Engineer: Which surface of the target does the binder cover?

Analyst: A largely acidic patch where a helix lies beside a strand in CL888_03780, a bacterial nucleoid-associated protein. All structures and binding effects here come from models, not experiments.

Engineer: The target sequence is: MFGNMKEMLKQAQNMKSQMKKIKKELESIEVEGVSANGACKITMTADMKTKNVEIDETLLSSEAYVIENAIKIAVNDALEDAKDTSAKKLKAVTGGLTDGLPGF

The starting binder, a nanobody, is: QVQLVESVGGLVQPGDSLRLSCAASGPDFSKLNFAWFRQVPGKEREFVSHIKKRGIAQYADSVEGRFTISRDSAKRTVYLQMNTLAPEDTAAYYCAAPDFSSAKYLDIEFWDSWGQGTLVTVSS

Structure prediction before any mutation:
Amino acid sequence: MFGNMKEMLKQAQNMKSQMKKIKKELESIEVEGVSANGACKITMTADMKTKNVEIDETLLSSEAYVIENAIKIAVNDALEDAKDTSAKKLKAVTGGLTDGLPGF
Amino acid sequence: QVQLVESVGGLVQPGDSLRLSCAASGPDFSKLNFAWFRQVPGKEREFVSHIKKRGIAQYADSVEGRFTISRDSAKRTVYLQMNTLAPEDTAAYYCAAPDFSSAKYLDIEFWDSWGQGTLVTVSS
Repeated sequence: MFGNMKEMLKQAQNMKSQMKKIKKELESIEVEGVSANGACKITMTADMKTKNVEIDETLLSSEAYVIENAIKIAVNDALEDAKDTSAKKLKAVTGGLTDGLPGF
Repeated sequence: QVQLVESVGGLVQPGDSLRLSCAASGPDFSKLNFAWFRQVPGKEREFVSHIKKRGIAQYADSVEGRFTISRDSAKRTVYLQMNTLAPEDTAAYYCAAPDFSSAKYLDIEFWDSWGQGTLVTVSS
């Protein structure tokens, strides 16, 4: 009983360290959202910080609602990639932790 | 871990069409981005086309308008429809998935798994 509790505390501290490492790694991984047949491209980090917005001049001549919709689509596309990238990294940490612990 | 198997390629004439498929096994097909690359002998592997999980596609300038990438989640398969083939399209074609970073989709180093490749020959 007490030996299992000591091991669980060690595993929790290891997971905390790994989560901090993963959080920092996500800051450097870039994803790209795209819309308007490539005329709108938004680059984000996997922790969802916008790094760059690129809009082709042909799109810039469009009505405001067209530009706004293109940006919305590209943002959501980048966010979806960011979500999937972060989920993959977190799964690696969770999988390693559950592999070593009973009941997971 | 995704495993990828390309269809058999072929020998075709200029102006012909050919459809390649890439069967993907492993978890989470619907959450993966896929790409096609090709390699001409003596050259480095080059980007052809990319399809994101949401269906958005991007193409190399040399194939845009002639090639179409698509995906079918029910069949767990990605396709490359190649129209108006020219001798310059002769290459080994590879599918790749998943990417490590969708902003780096042009870079072969940012793709995790690759198929064995399939040869497409367009006669001169």

Numbering runs sequentially along each chain, without an antibody scheme. How do they meet?

Analyst: In CDR2, Lys52, Lys53 and Arg54 form salt bridges with the target helix's Asp77, Asp81 and Asp84. CDR3 lies along target strand residues Glu30 to Glu32. Each step is compared with the reference, the best design so far.

Engineer: What does S101A in CDR3 do?

Analyst: Predicted affinity falls sharply. Ser101 hydrogen-bonds to the backbone of target Glu30, and alanine lacks its hydroxyl. That may matter here, though the variant has no reliable pose to inspect.

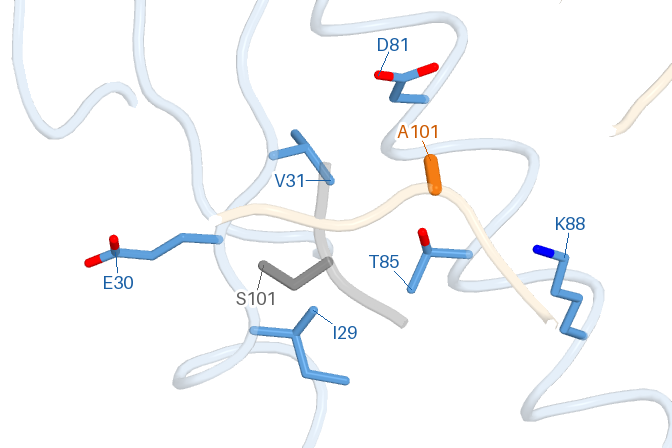
S101A laid onto the earlier pose near target Glu30 and Asp81, with the old side chain gray, the new orange and target residues blue. Dashes in these pictures mark polar contacts in a single prediction; the text goes by what most predictions agree on, which may be fewer bonds.

Engineer: And K31D in CDR1?

Analyst: It is computed to be favorable and becomes the reference. Lys31 grazes target Asp84, while Asp31 has no lasting contact. Binder Arg54 gains salt bridges to target Asp81 and Asp84 and a hydrogen bond to Asp77's backbone, though it stops packing on Asp77, and binder Lys53 loses its bridge to Asp81. The benefit seems indirect.

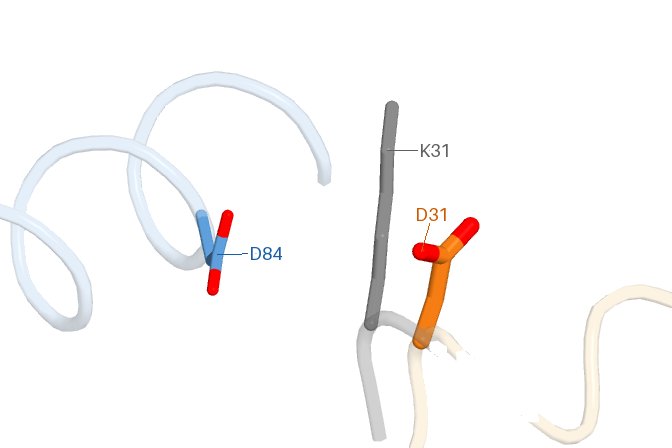
K31D with target Asp84.

Engineer: What about F100I in CDR3?

Analyst: It is predicted to destabilize the complex greatly. Phe100 only brushes target Ile29 and Thr85, and the smaller, branched isoleucine yields no dependable pose. Such light contacts don't explain the loss.

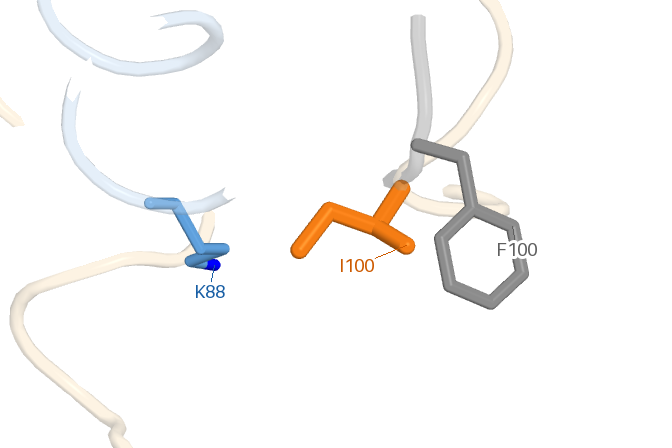
F100I with target Lys88.

Engineer: Suppose N33H/F100W/S101A go in together?

Analyst: Predicted affinity falls steeply, and the binder's placement becomes uncertain. Asn33 in CDR1 has no steady contact, while Phe100 and, in this reference, Ser101 just skim target Ile29. No single substitution can be blamed.

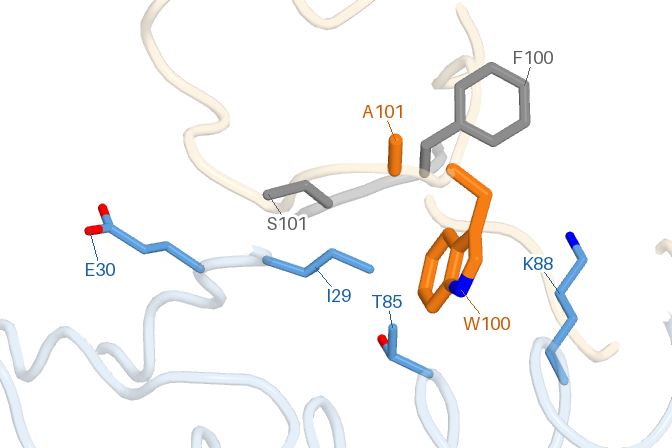
F100W/S101A near target Ile29, Glu30, Thr85 and Lys88.

Engineer: How does N33H/R54S/F100W fare?

Analyst: It is computed to be very unfavorable, with no trustworthy pose. Serine cannot replace Arg54's salt bridges to target Asp77, Asp81 and Asp84, a plausible cost, though not an isolated one.

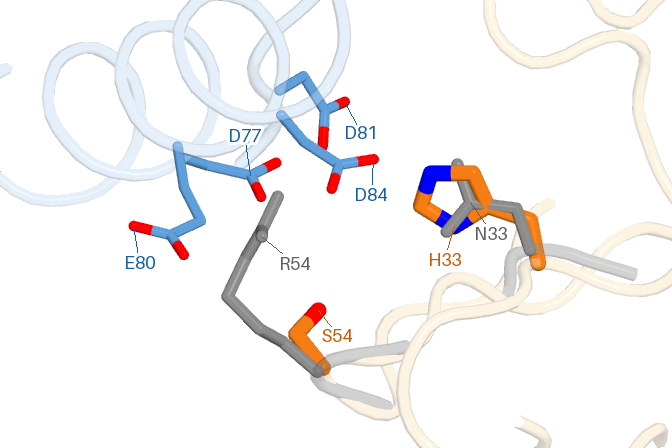
R54S and N33H with target Asp77, Glu80, Asp81 and Asp84.

Engineer: And R54S/F100W/S101A?

Analyst: Predicted affinity falls far below the reference's. Arg54's charge again leaves the acidic helix, while two lightly touching CDR3 side chains change. Without a settled pose, their shares are unclear.

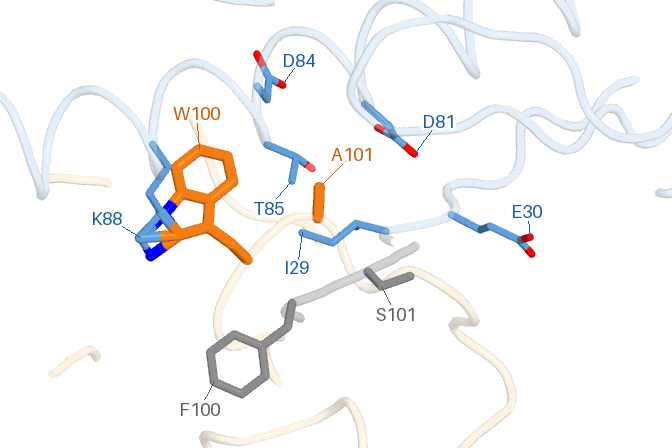
F100W/S101A near target Ile29, Asp81, Thr85 and Lys88.

Engineer: What happens with just N33H/F100W?

Analyst: The pair is predicted to destabilize the complex severely, leaving its geometry unresolved. Both side chains grow, but the old ones make little or no target contact, so the reason is obscure.

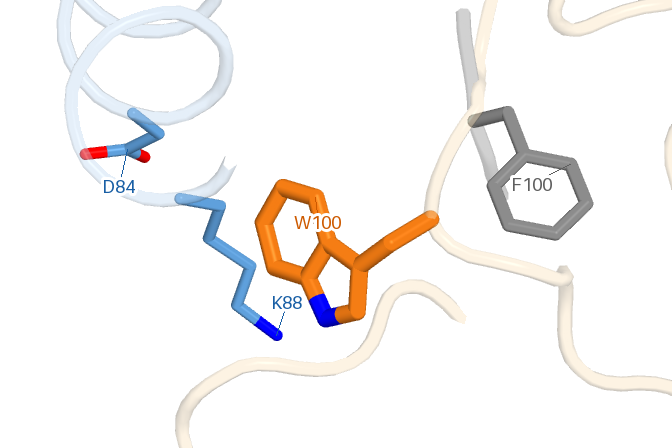
F100W with target Asp84 and Lys88.

Engineer: And S101A/E109D, both in CDR3?

Analyst: That is computed to be strongly unfavorable, without a convincing pose. Glu109 has no steady target contact, and aspartate keeps its charge. Ser101's faint touch on target Ile29 explains little either.

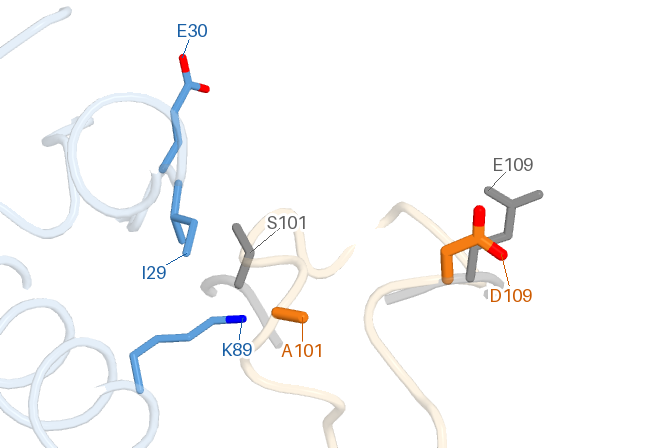
S101A/E109D laid onto the earlier pose, with target Ile29, Glu30 and Lys89.

Engineer: What does N33H/P98I/F100W give?

Analyst: Predicted affinity rises, and all three carry forward. Where Phe100 made glancing contact, the broader Trp100 packs against target Ile29, Thr85, Lys88 and Lys89, probably using the lysines' hydrocarbon stems. Binder Lys52 loses its packing on target Asp77. Neither His33 nor Ile98 holds a target contact, yet P98I is the only difference from N33H/F100W. Replacing the rigid proline may let CDR3 seat the tryptophan.

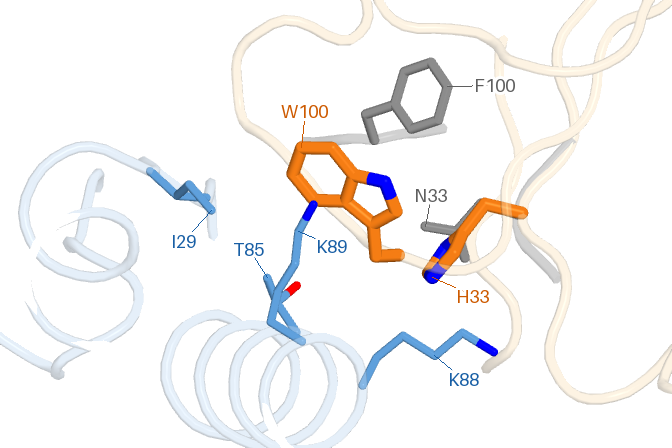
F100W and N33H with target Ile29, Thr85, Lys88 and Lys89, the old binder laid onto the new pose.

Engineer: What about R54P?

Analyst: Predicted affinity falls drastically, and no clear pose emerges. Arg54 bridges the target's three helix aspartates and packs on Glu80. Proline removes that charge and reach, and may also distort CDR2.

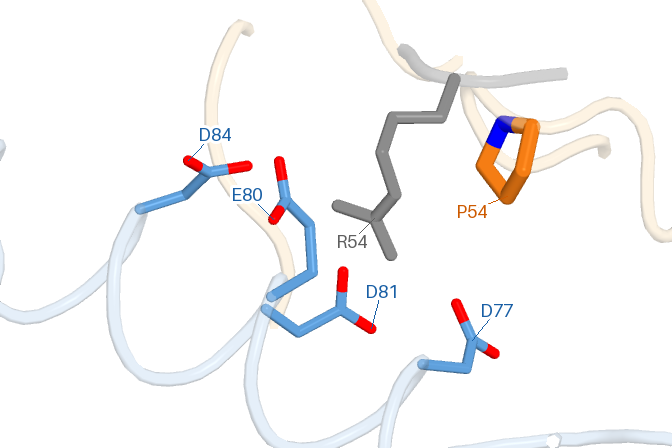
R54P with target Asp77, Glu80, Asp81 and Asp84.

Engineer: And Q58Y in CDR2?

Analyst: It is computed to be unfavorable. Gln58 hydrogen-bonds to target Glu32 and packs on Val34. Tyrosine instead hydrogen-bonds to and rests against target Lys41, apparently a poorer trade.

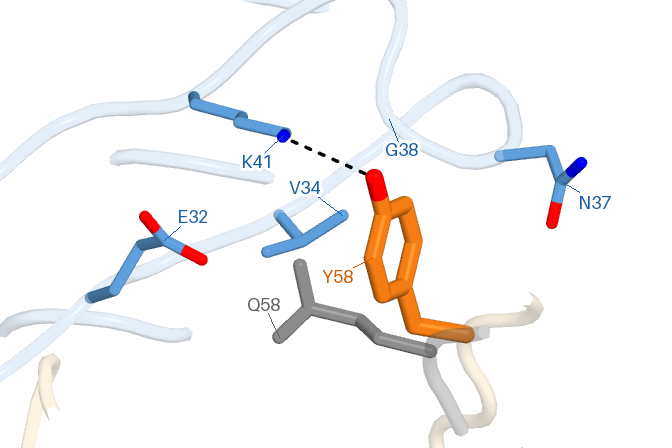
Q58Y with target Glu32, Val34 and Lys41.

Engineer: How about K52L/I56W/W100D?

Analyst: The trio is predicted to destabilize the complex heavily, with no credible pose. Leucine cannot reproduce Lys52's salt bridges to target Asp77 and Asp81, tryptophan adds bulk where Ile56 meets Asp77, and aspartate gives up Trp100's broad packing. Any of these could contribute.

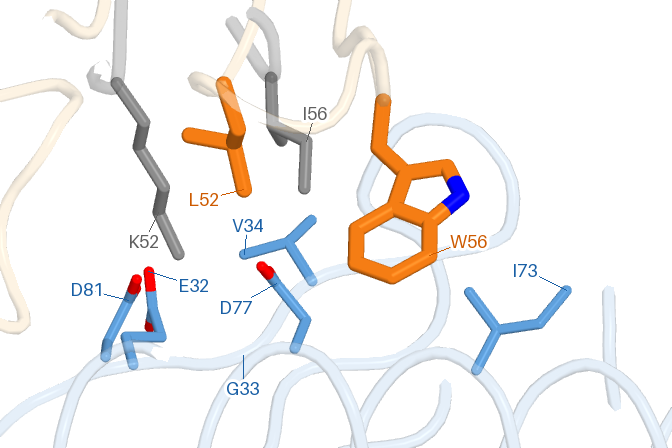
K52L/I56W with target Glu32, Val34, Asp77 and Asp81.

Engineer: And K53R/S101N?

Analyst: Predicted affinity falls a long way, and the pose is in doubt. Lys53 pairs with target Asp84, while Ser101 now hydrogen-bonds to Asp81 and, through its backbone, Thr85. Both replacements keep similar chemistry but are larger, so crowding is one possibility.

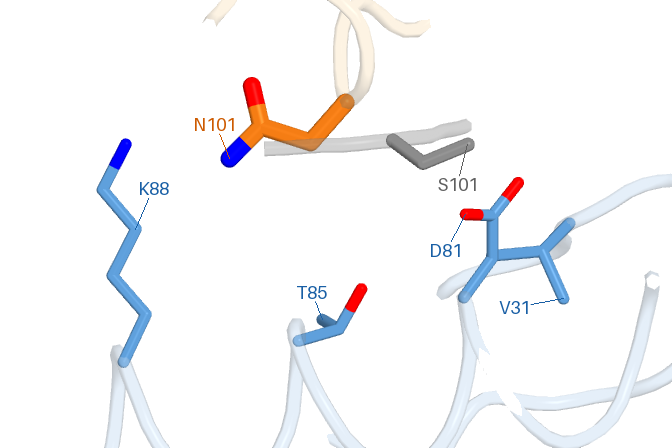
S101N with target Val31, Asp81, Thr85 and Lys88.

Engineer: What comes of S101A/L106R?

Analyst: It is predicted to stabilize the complex and becomes the reference. Ala101 loses the hydrogen bond to target Asp81 but keeps the packing there and the backbone bond to Thr85. Leu106 has no steady contact, and Arg106 sits near target Lys41, a like charge, so the contacts don't explain the gain. S101A's earlier results suggest that its effect depends on the surrounding sequence.

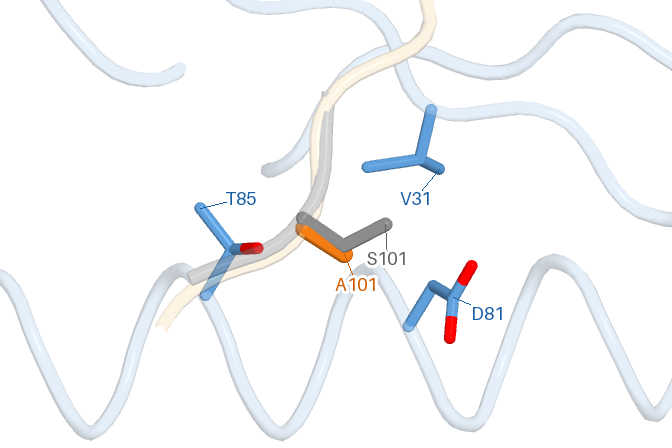
S101A with target Val31, Asp81 and Thr85.

Engineer: And I56Y/W100E?

Analyst: Together they are computed to be highly unfavorable. Tyr56 keeps Ile56's contact with target Asp77 and adds Ile73, but Glu100 retains none of Trp100's packing despite the lysines nearby. Target Lys88 switches its salt bridge from binder Asp99 to Asp31 and lies near binder Lys53, while Ala101 loses its bond to target Thr85. Removing the ring is the likelier cause, though unproven.

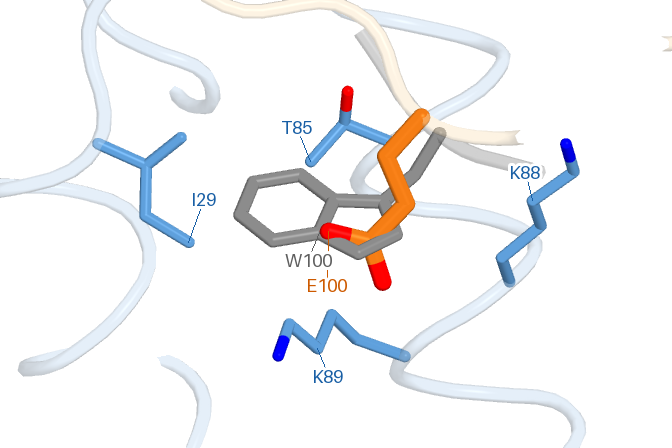
W100E with target Ile29, Thr85, Lys88 and Lys89.

Engineer: What does K52R do?

Analyst: Predicted affinity falls. Arginine keeps the salt bridges to target Asp77 and Asp81 and the hydrogen bond to Glu32's backbone. However, both it and binder Ile56 lose packing on Asp77, even as binder Asp31 gains a bridge to target Lys88. Lysine's slimmer tip seems to fit better.

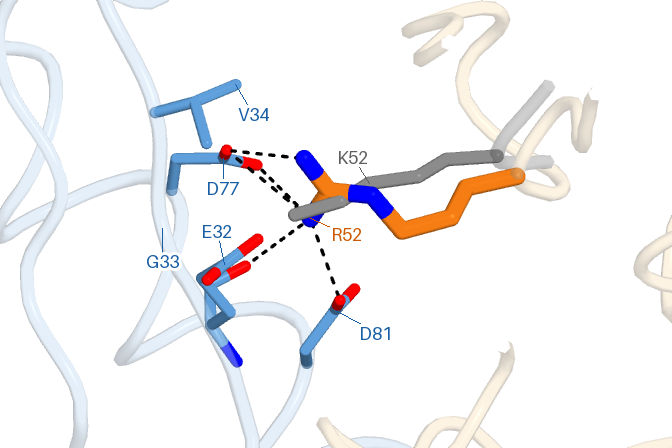
K52R with target Glu32, Asp77 and Asp81.

Engineer: And Q58N/A101T/A103L?

Analyst: A large destabilization of the complex is predicted. The shorter Asn58 hardly reaches target Val34, where Gln58 packs. Thr101 preserves alanine's contacts. Leu103 keeps the backbone bond to target Glu30 but shifts its packing from Val31 to Glu32, which binder Tyr105 stops packing against. Binder Arg106 also leaves target Lys41. A looser fit along the strand may be responsible.

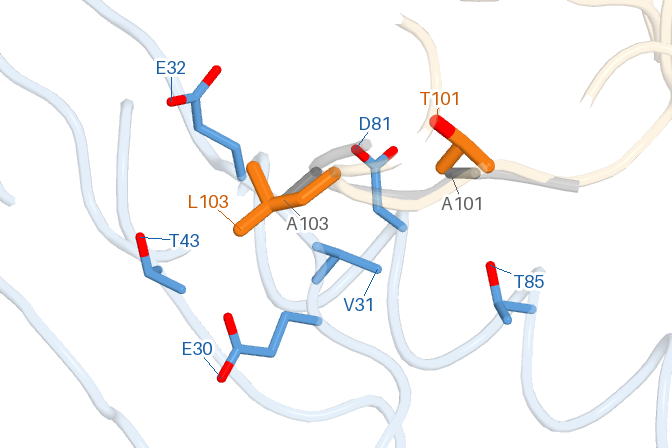
A103L and A101T with target Glu30, Val31, Glu32, Asp81 and Thr85.

Engineer: Which design is best overall?

Analyst: The one carrying K31D/N33H/P98I/F100W/S101A/L106R. Its predicted affinity is far above the start's, with moderate confidence in the modelled interface.

Its sequence is: QVQLVESVGGLVQPGDSLRLSCAASGPDFSDLHFAWFRQVPGKEREFVSHIKKRGIAQYADSVEGRFTISRDSAKRTVYLQMNTLAPEDTAAYYCAAIDWASAKYRDIEFWDSWGQGTLVTVSS

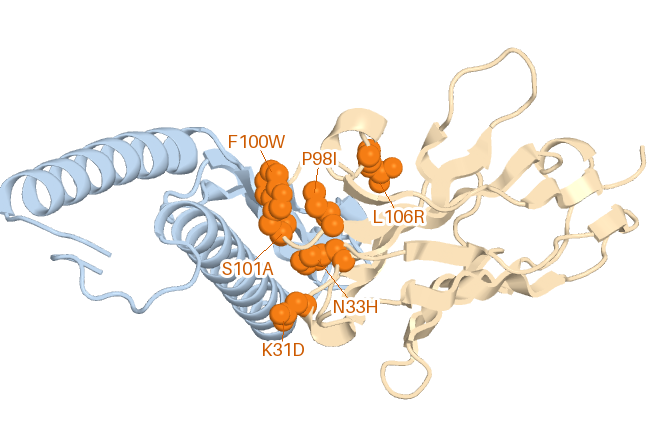
The final complex, with the target pale blue, the binder pale orange and side chains that differ from the start as orange spheres.

Engineer: So what does this target want from a binder?

Analyst: The predictions favor positive CDR2 side chains, Lys52, Lys53 and Arg54, against target Asp77, Asp81 and Asp84, with binder Ile56 packing on Asp77 and Gln58 reaching target Val34. In CDR3 they favor a large aromatic, Trp100, against target Ile29, Thr85, Lys88 and Lys89, together with Ile98. Binder Asp99 pairs with target Lys88, and Tyr105 with target Glu32. Small residues at binder positions 101 and 103 appear to suit the backbone hydrogen bonds to target Thr85 and Glu30.

They disfavor arginine at binder position 52, proline at 54 and tyrosine at 58. On evidence from combined substitutions only, they also argue against removing CDR2's other charges, placing an acid at 100, or enlarging 101 and 103.